# Mutating a minibinder against a RatA family toxin

The target is a type II toxin-antitoxin system RatA family toxin from Pseudomonadota, or possibly one domain of it.

Target sequence: MHRHAETRSLPYSPKQMFDLVADIGRYPEFLPWCLAARVTGRENGVLLADVVVGKGLFRETFHSRVTLSGGGAWDSAGAMEGEGEGAEAKAGEDKDRAPPRIDVEYIRGPMREMANHWVFHPVDSGTEIDFLVEFNFHSRVLDALIGTVFDHVVTHMVDAFETRADVLYGAGAEAD

Starting binder: GKEERKRWIELFKMVKDKVLFDPDVEVTFDENGNPHASEDIPEFKEFLELFEKHLPESFKIFKTFFQIFYAISNL

This is the structural model for those sequences.
């Protein structure tokens, strides 16, 4: 089982970062290895997502269950506008509640096991994000080969989300 | 076998340093997902040929993940 954990501090709110990561359908806009991404179902704070990675004819599809929780009792994608106004009144203080989190459980694809976790801690200067990914492959050879580059690759993948946050919320966005 | 797996790991460790982590080497991918380095790197060609020959199903998955890892490493 390969495991990578890291913590990043960003000057954006927990809600901004949570919404960015939860907006799976936009992953192809900024993840060059992502060919397509779709939310295929929604039930009680759980999303079903298909993410296609690779290039051309050589692609793999990841079918995942994505659990959205914390930060009060709100659904990050659907409930915050029309359904969440009553919930907003209940969840006025993010730092006094369990932090927002996104938990990705791997259902089907090229791996044996995979799990991914994001926790968005409010801090005075923005958000401190705890990121964790764990996985292995059925093939012991493939698993060993991937293990030699794993930490480097995952660190750069998290960098892509950080760069996306700068595009959406940074100084160039004029929404300060 | 297990000894064969050790040889794969050692060969790939050399390949990652000469290809994946070398900023002067660029990789392109053909229609079949096969990677091609911008320089002649015999170890890389040998690794790919041996992998496809001996573990063809794992090689299909490897090619997809190598594309992903290369794209991520060049962000």

All structures and mutation effects described here are computed predictions, unverified by experiment.

## Step 1: F21D

F21D, in the binder's first helix, is predicted to be neutral. Phenylalanine rests against target V149 and H152, while aspartate finds no lasting partner. The ring's contacts appear dispensable, and the starting design remains the parent.

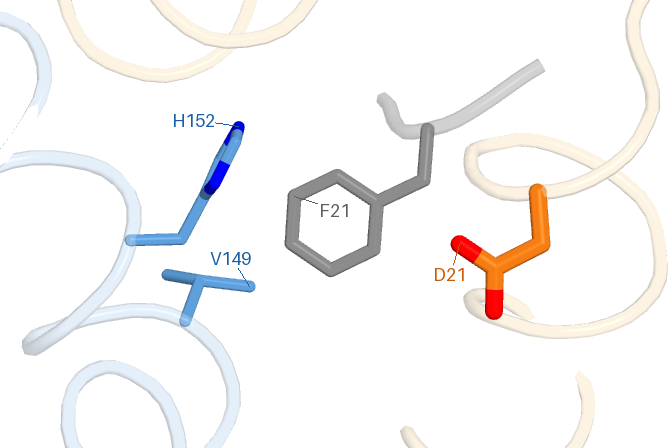
F21D, with the old side chain in gray, the new one in orange, and target V149 and H152 in blue. Each close-up shows one of several predicted models, with close polar atoms joined by dashes; some don't hold up in repeat predictions, and the text doesn't count them.

## Step 2: K16V

K16V, also in helix 1, brings no predicted change and is set aside. Lysine and valine both touch target V149, suggesting that a short hydrocarbon branch serves about as well as lysine's long stem.

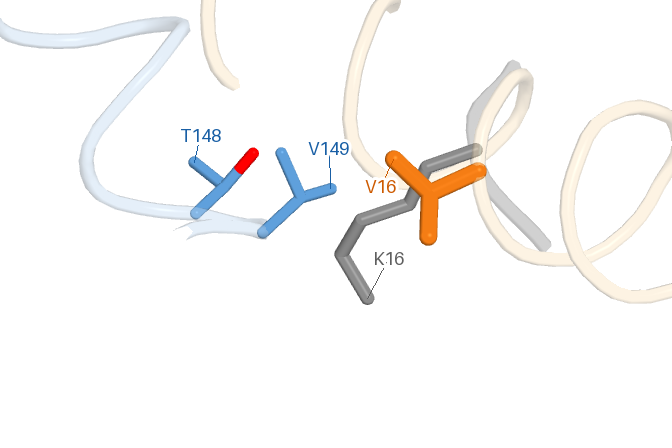
K16V beside target T148 and V149.

## Step 3: F47Y

F47Y, in helix 2, is predicted to be deleterious. The parent's phenylalanine meets target L145, but the mutant cannot be placed reliably on the target. Tyrosine's hydroxyl may be costly to bury in these nonpolar surroundings.

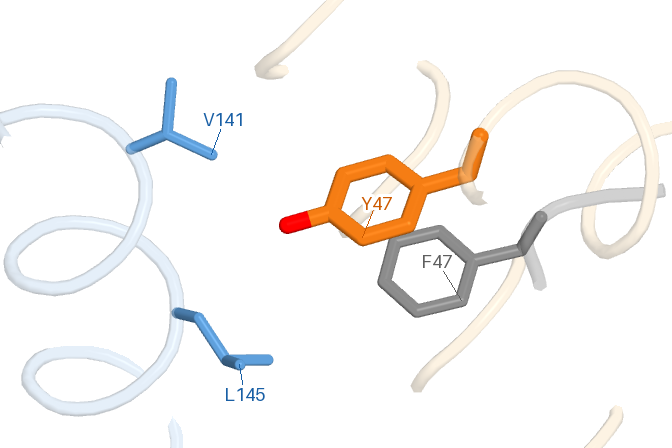
F47Y with target V141 and L145.

## Step 4: F65L

In helix 3, F65L is a predicted loss. The ring nestles among target F62, P110, M111 and F137, whereas leucine yields no dependable binding arrangement. A smaller, nonaromatic side chain may fill this hydrophobic site poorly.

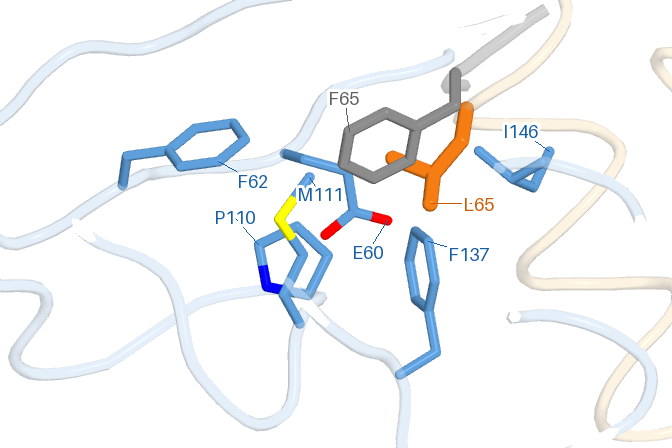
F65L among target F62, P110, M111 and F137.

## Step 5: Q67F

Q67F, in helix 3, is computed to be neutral. Glutamine grazes target K55 and F58; phenylalanine lies against both and reaches target W33, V53 and G54. Other contacts come and go, possibly offsetting the added packing, and the parent stays.

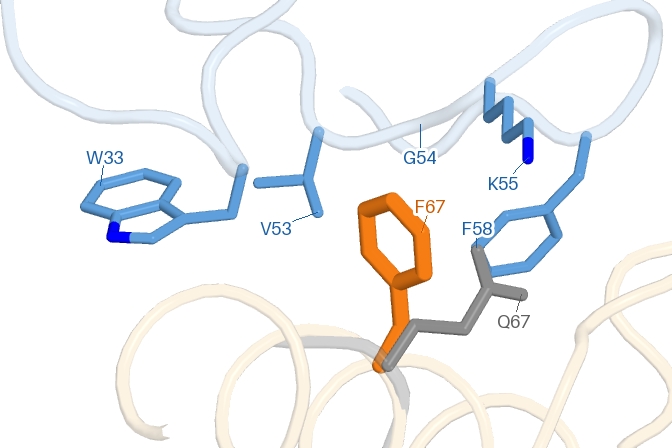
Q67F with target W33, V53, G54, K55 and F58.

## Step 6: L20R

L20R, in helix 1, leaves predicted binding about the same and is not kept. Arginine retains leucine's contact with target V149, plausibly through the nonpolar part of its side chain.

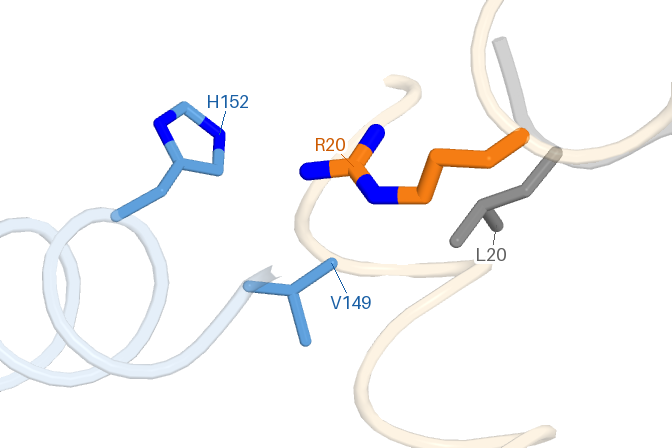
L20R near target V149 and H152, with the old binder superimposed on the new pose.

## Step 7: F21A

F21A is predicted to be neutral, so the parent is unchanged. Alanine gives up the ring's contacts with target V149 and H152. Together with F21D, this suggests that the starting design needs no large side chain here.

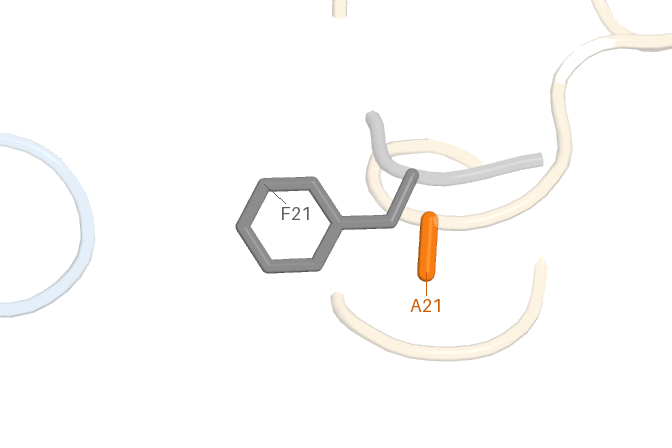
F21A, with the old binder overlaid on the new pose and no target residue near enough to draw.

## Step 8: I72Q

I72Q, late in helix 3, gives neither a predicted gain nor a loss and is left behind. Glutamine stays against target W33 and H156, loses target V153, and adds a backbone hydrogen bond with H156. The polar interaction may compensate for the lost packing.

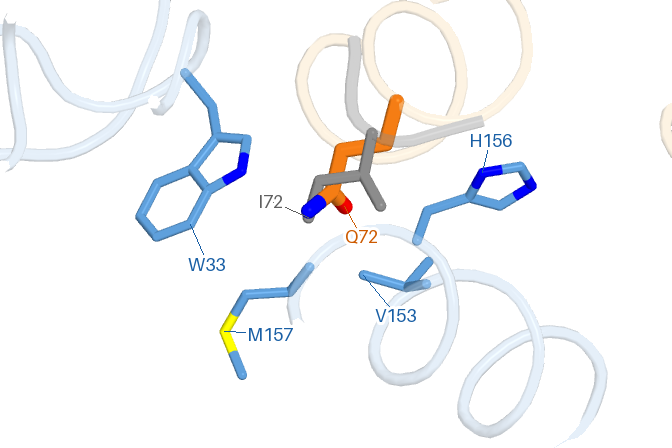
I72Q with target W33, V153, H156 and M157.

## Step 9: K63L

The computed effect of K63L, in helix 3, is neutral. Lysine has no consistent partner, while leucine reaches target F58. As with Q67F, extra hydrophobic contact is not enough to displace the parent.

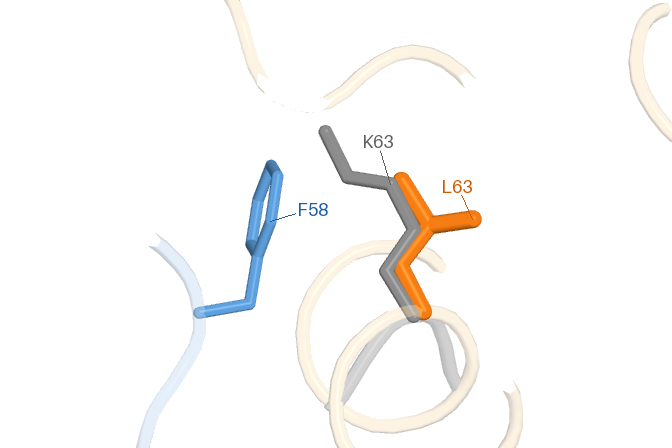
K63L next to target F58.

## Step 10: S58D

S58D, early in helix 3, is predicted to boost binding greatly. Serine hydrogen-bonds to target S139; aspartate does so too and also presses against target L142. Elsewhere, binder F21 picks up target V153, and binder F51 picks up target V141. The carboxylate may accept a stronger hydrogen bond, and aspartate often stabilizes the start of a helix, so either effect could help seat the binder. This variant becomes the parent.

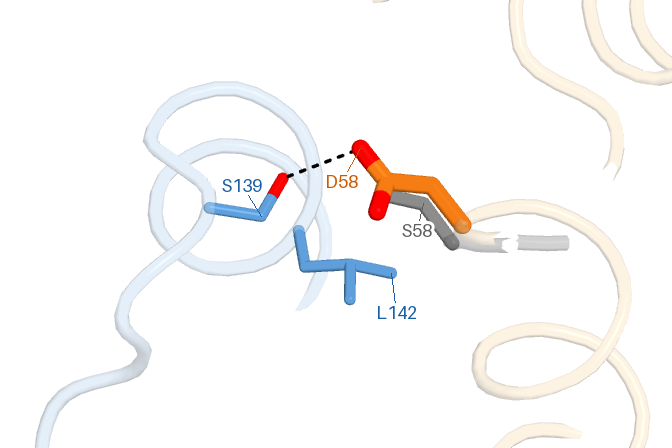
S58D with target S139 and L142.

## Step 11: I9Y

I9Y, in helix 1, is computed to be unfavorable. Isoleucine sits against target A144, whereas tyrosine only brushes target V141. Binder F12 and K16 also lose target V149, and binder K13 loses target T148, suggesting that the bulky ring disturbs how the helices lie together.

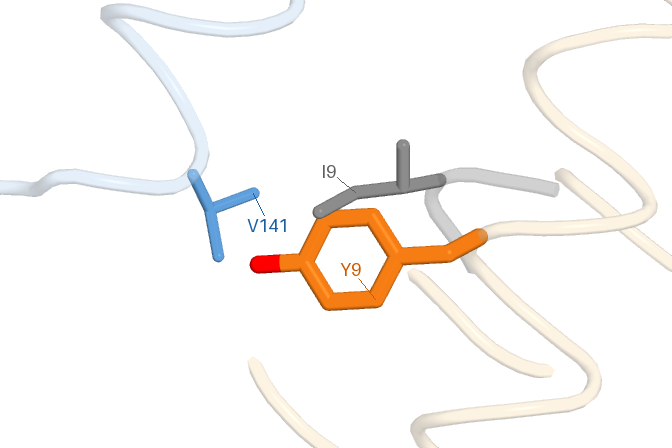
I9Y near target V141, with the old binder superimposed on the new pose.

## Step 12: W8I

W8I, in helix 1, is predicted to be beneficial. Tryptophan merely skims target V141 and L145, but isoleucine settles against L145, as does neighboring binder I9. The smaller side chain may let the helix fit more snugly. W8I joins S58D in the parent.

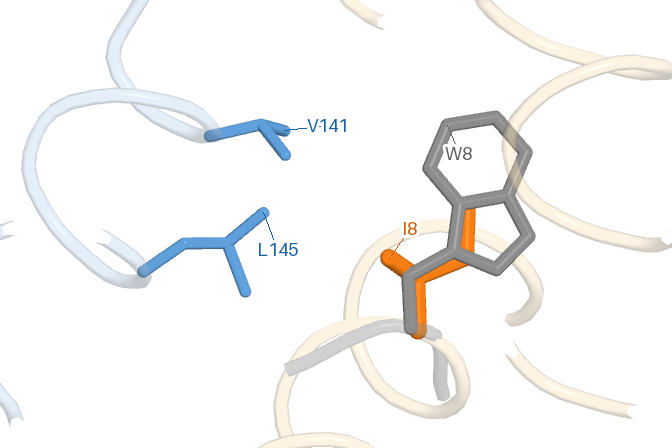
W8I with target V141 and L145.

## Step 13: I68T

In helix 3, I68T is predicted to be neutral and is not carried forward. Isoleucine contacts target V53 and E60; threonine keeps V53 and trades E60 for target W33. The exchange appears roughly even in this parent.

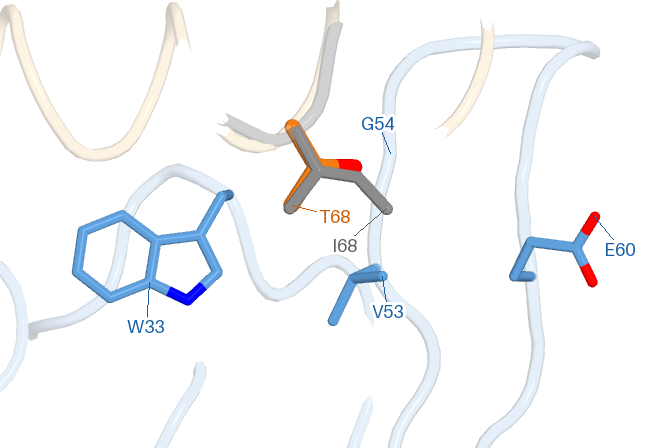
I68T with target W33, V53, G54 and E60.

## Step 14: S73L

S73L, at the end of helix 3, is a predicted gain. Serine hardly reaches target V153 and H156, while leucine rests on both. Covering this surface with a larger nonpolar group probably outweighs binder F21's loss of contact with target V153. The parent now includes S73L.

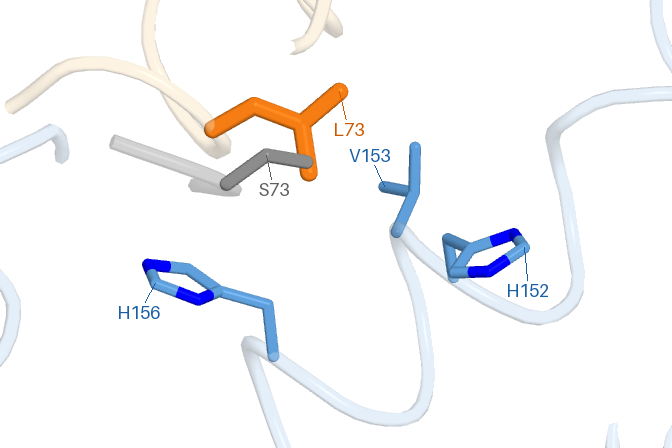
S73L beside target H152, V153 and H156.

## Step 15: L75P

L75P, at the binder's C terminus, is computed to be favorable. Leucine touches target P32, W33 and K55, and proline keeps only P32. However, target K55 now meets binder Y70 and forms a backbone hydrogen bond with binder N74. Proline's restricted geometry may organize the tail for these interactions, and the mutation is carried forward.

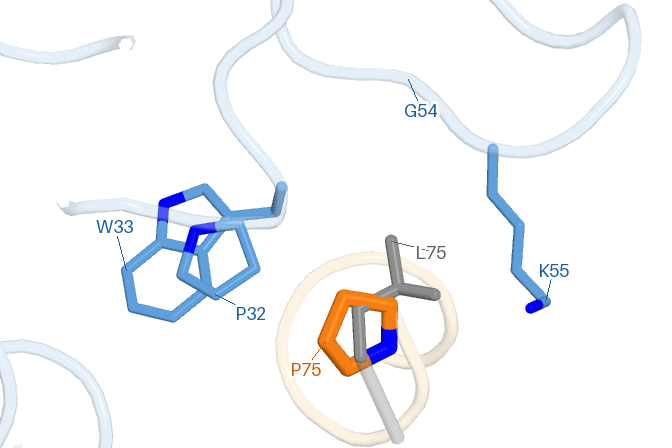
L75P with target P32, W33, G54 and K55.

## Step 16: I68V

I68V is predicted to diminish binding. In the current parent, isoleucine lies against target F58, E60 and F62, while valine contacts only target V53. Size alone cannot explain the result, since the similarly small threonine is tolerated in step 13. That parent places I68 differently, so shortening it may matter more now.

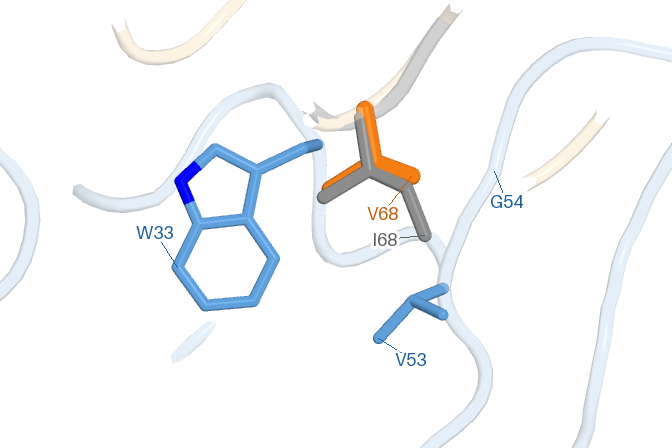
I68V near target W33, V53 and G54, with the old binder overlaid on the new pose.

## Step 17: I72W

I72W produces a large predicted loss. Tryptophan preserves isoleucine's contacts with target W33, V153 and M157 but lacks its backbone hydrogen bond with target H156. Binder I68 also shifts from target F58 and E60 to V53, and binder F65 loses target I146. The indole is probably too bulky to fit without unsettling helix 3.

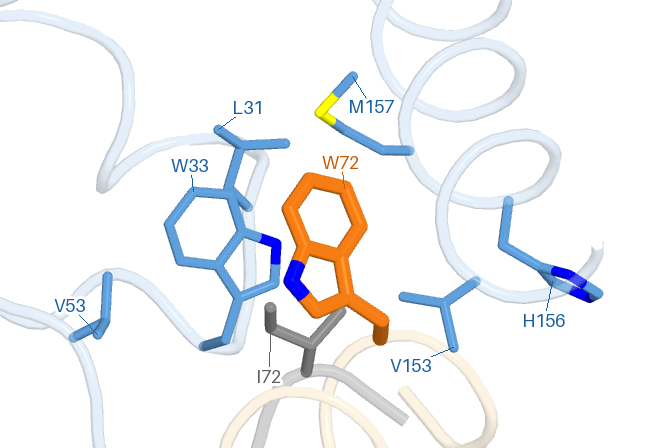
I72W among target W33, V153, H156 and M157.

## The resulting design

The best design combines W8I, S58D, S73L and L75P, for a large predicted gain over the start.

Final binder: GKEERKRIIELFKMVKDKVLFDPDVEVTFDENGNPHASEDIPEFKEFLELFEKHLPEDFKIFKTFFQIFYAILNP

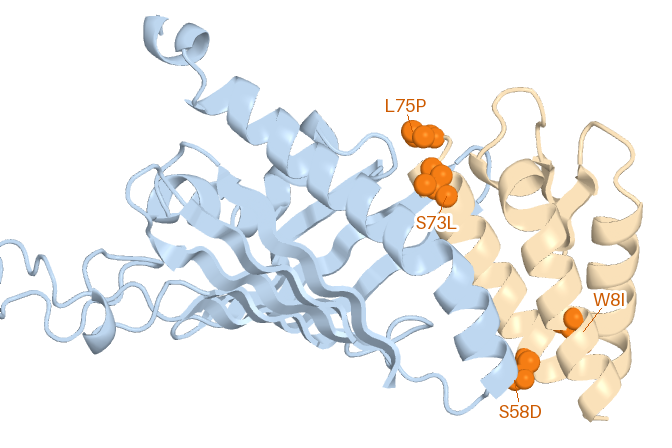
The final complex, with the target in pale blue, the binder in pale orange, and side chains that differ from the start as orange spheres.

## What this target wants from a binder

The predictions favor nonpolar coverage of the target's helical stretch from V141 to V153. Binder I9, F12, F47, F51 and F62 gather around target L145, while binder F69 covers target I146, V149, F150 and V153. Isoleucine is preferred to tryptophan at binder position 8, although it has no steady target contact in the final model.

Along binder helix 3, the predictions favor aspartate at 58 to hydrogen-bond with target S139, phenylalanine at 65 against target P110, M111 and F137, and leucine at 73 over target V153 and H156. Isoleucine suits binder positions 68 and 72, though earlier parents tolerate threonine and glutamine, respectively. Proline is preferred to leucine at 75.

The mutations to avoid are large aromatics at binder positions 9 and 72, tyrosine at 47, leucine at 65 and, in the final design, valine at 68. The substitutions tried at 16, 20, 21, 63 and 67 make little predicted difference, even when they add contacts, so a side chain is best judged along with its effect on the rest of the interface.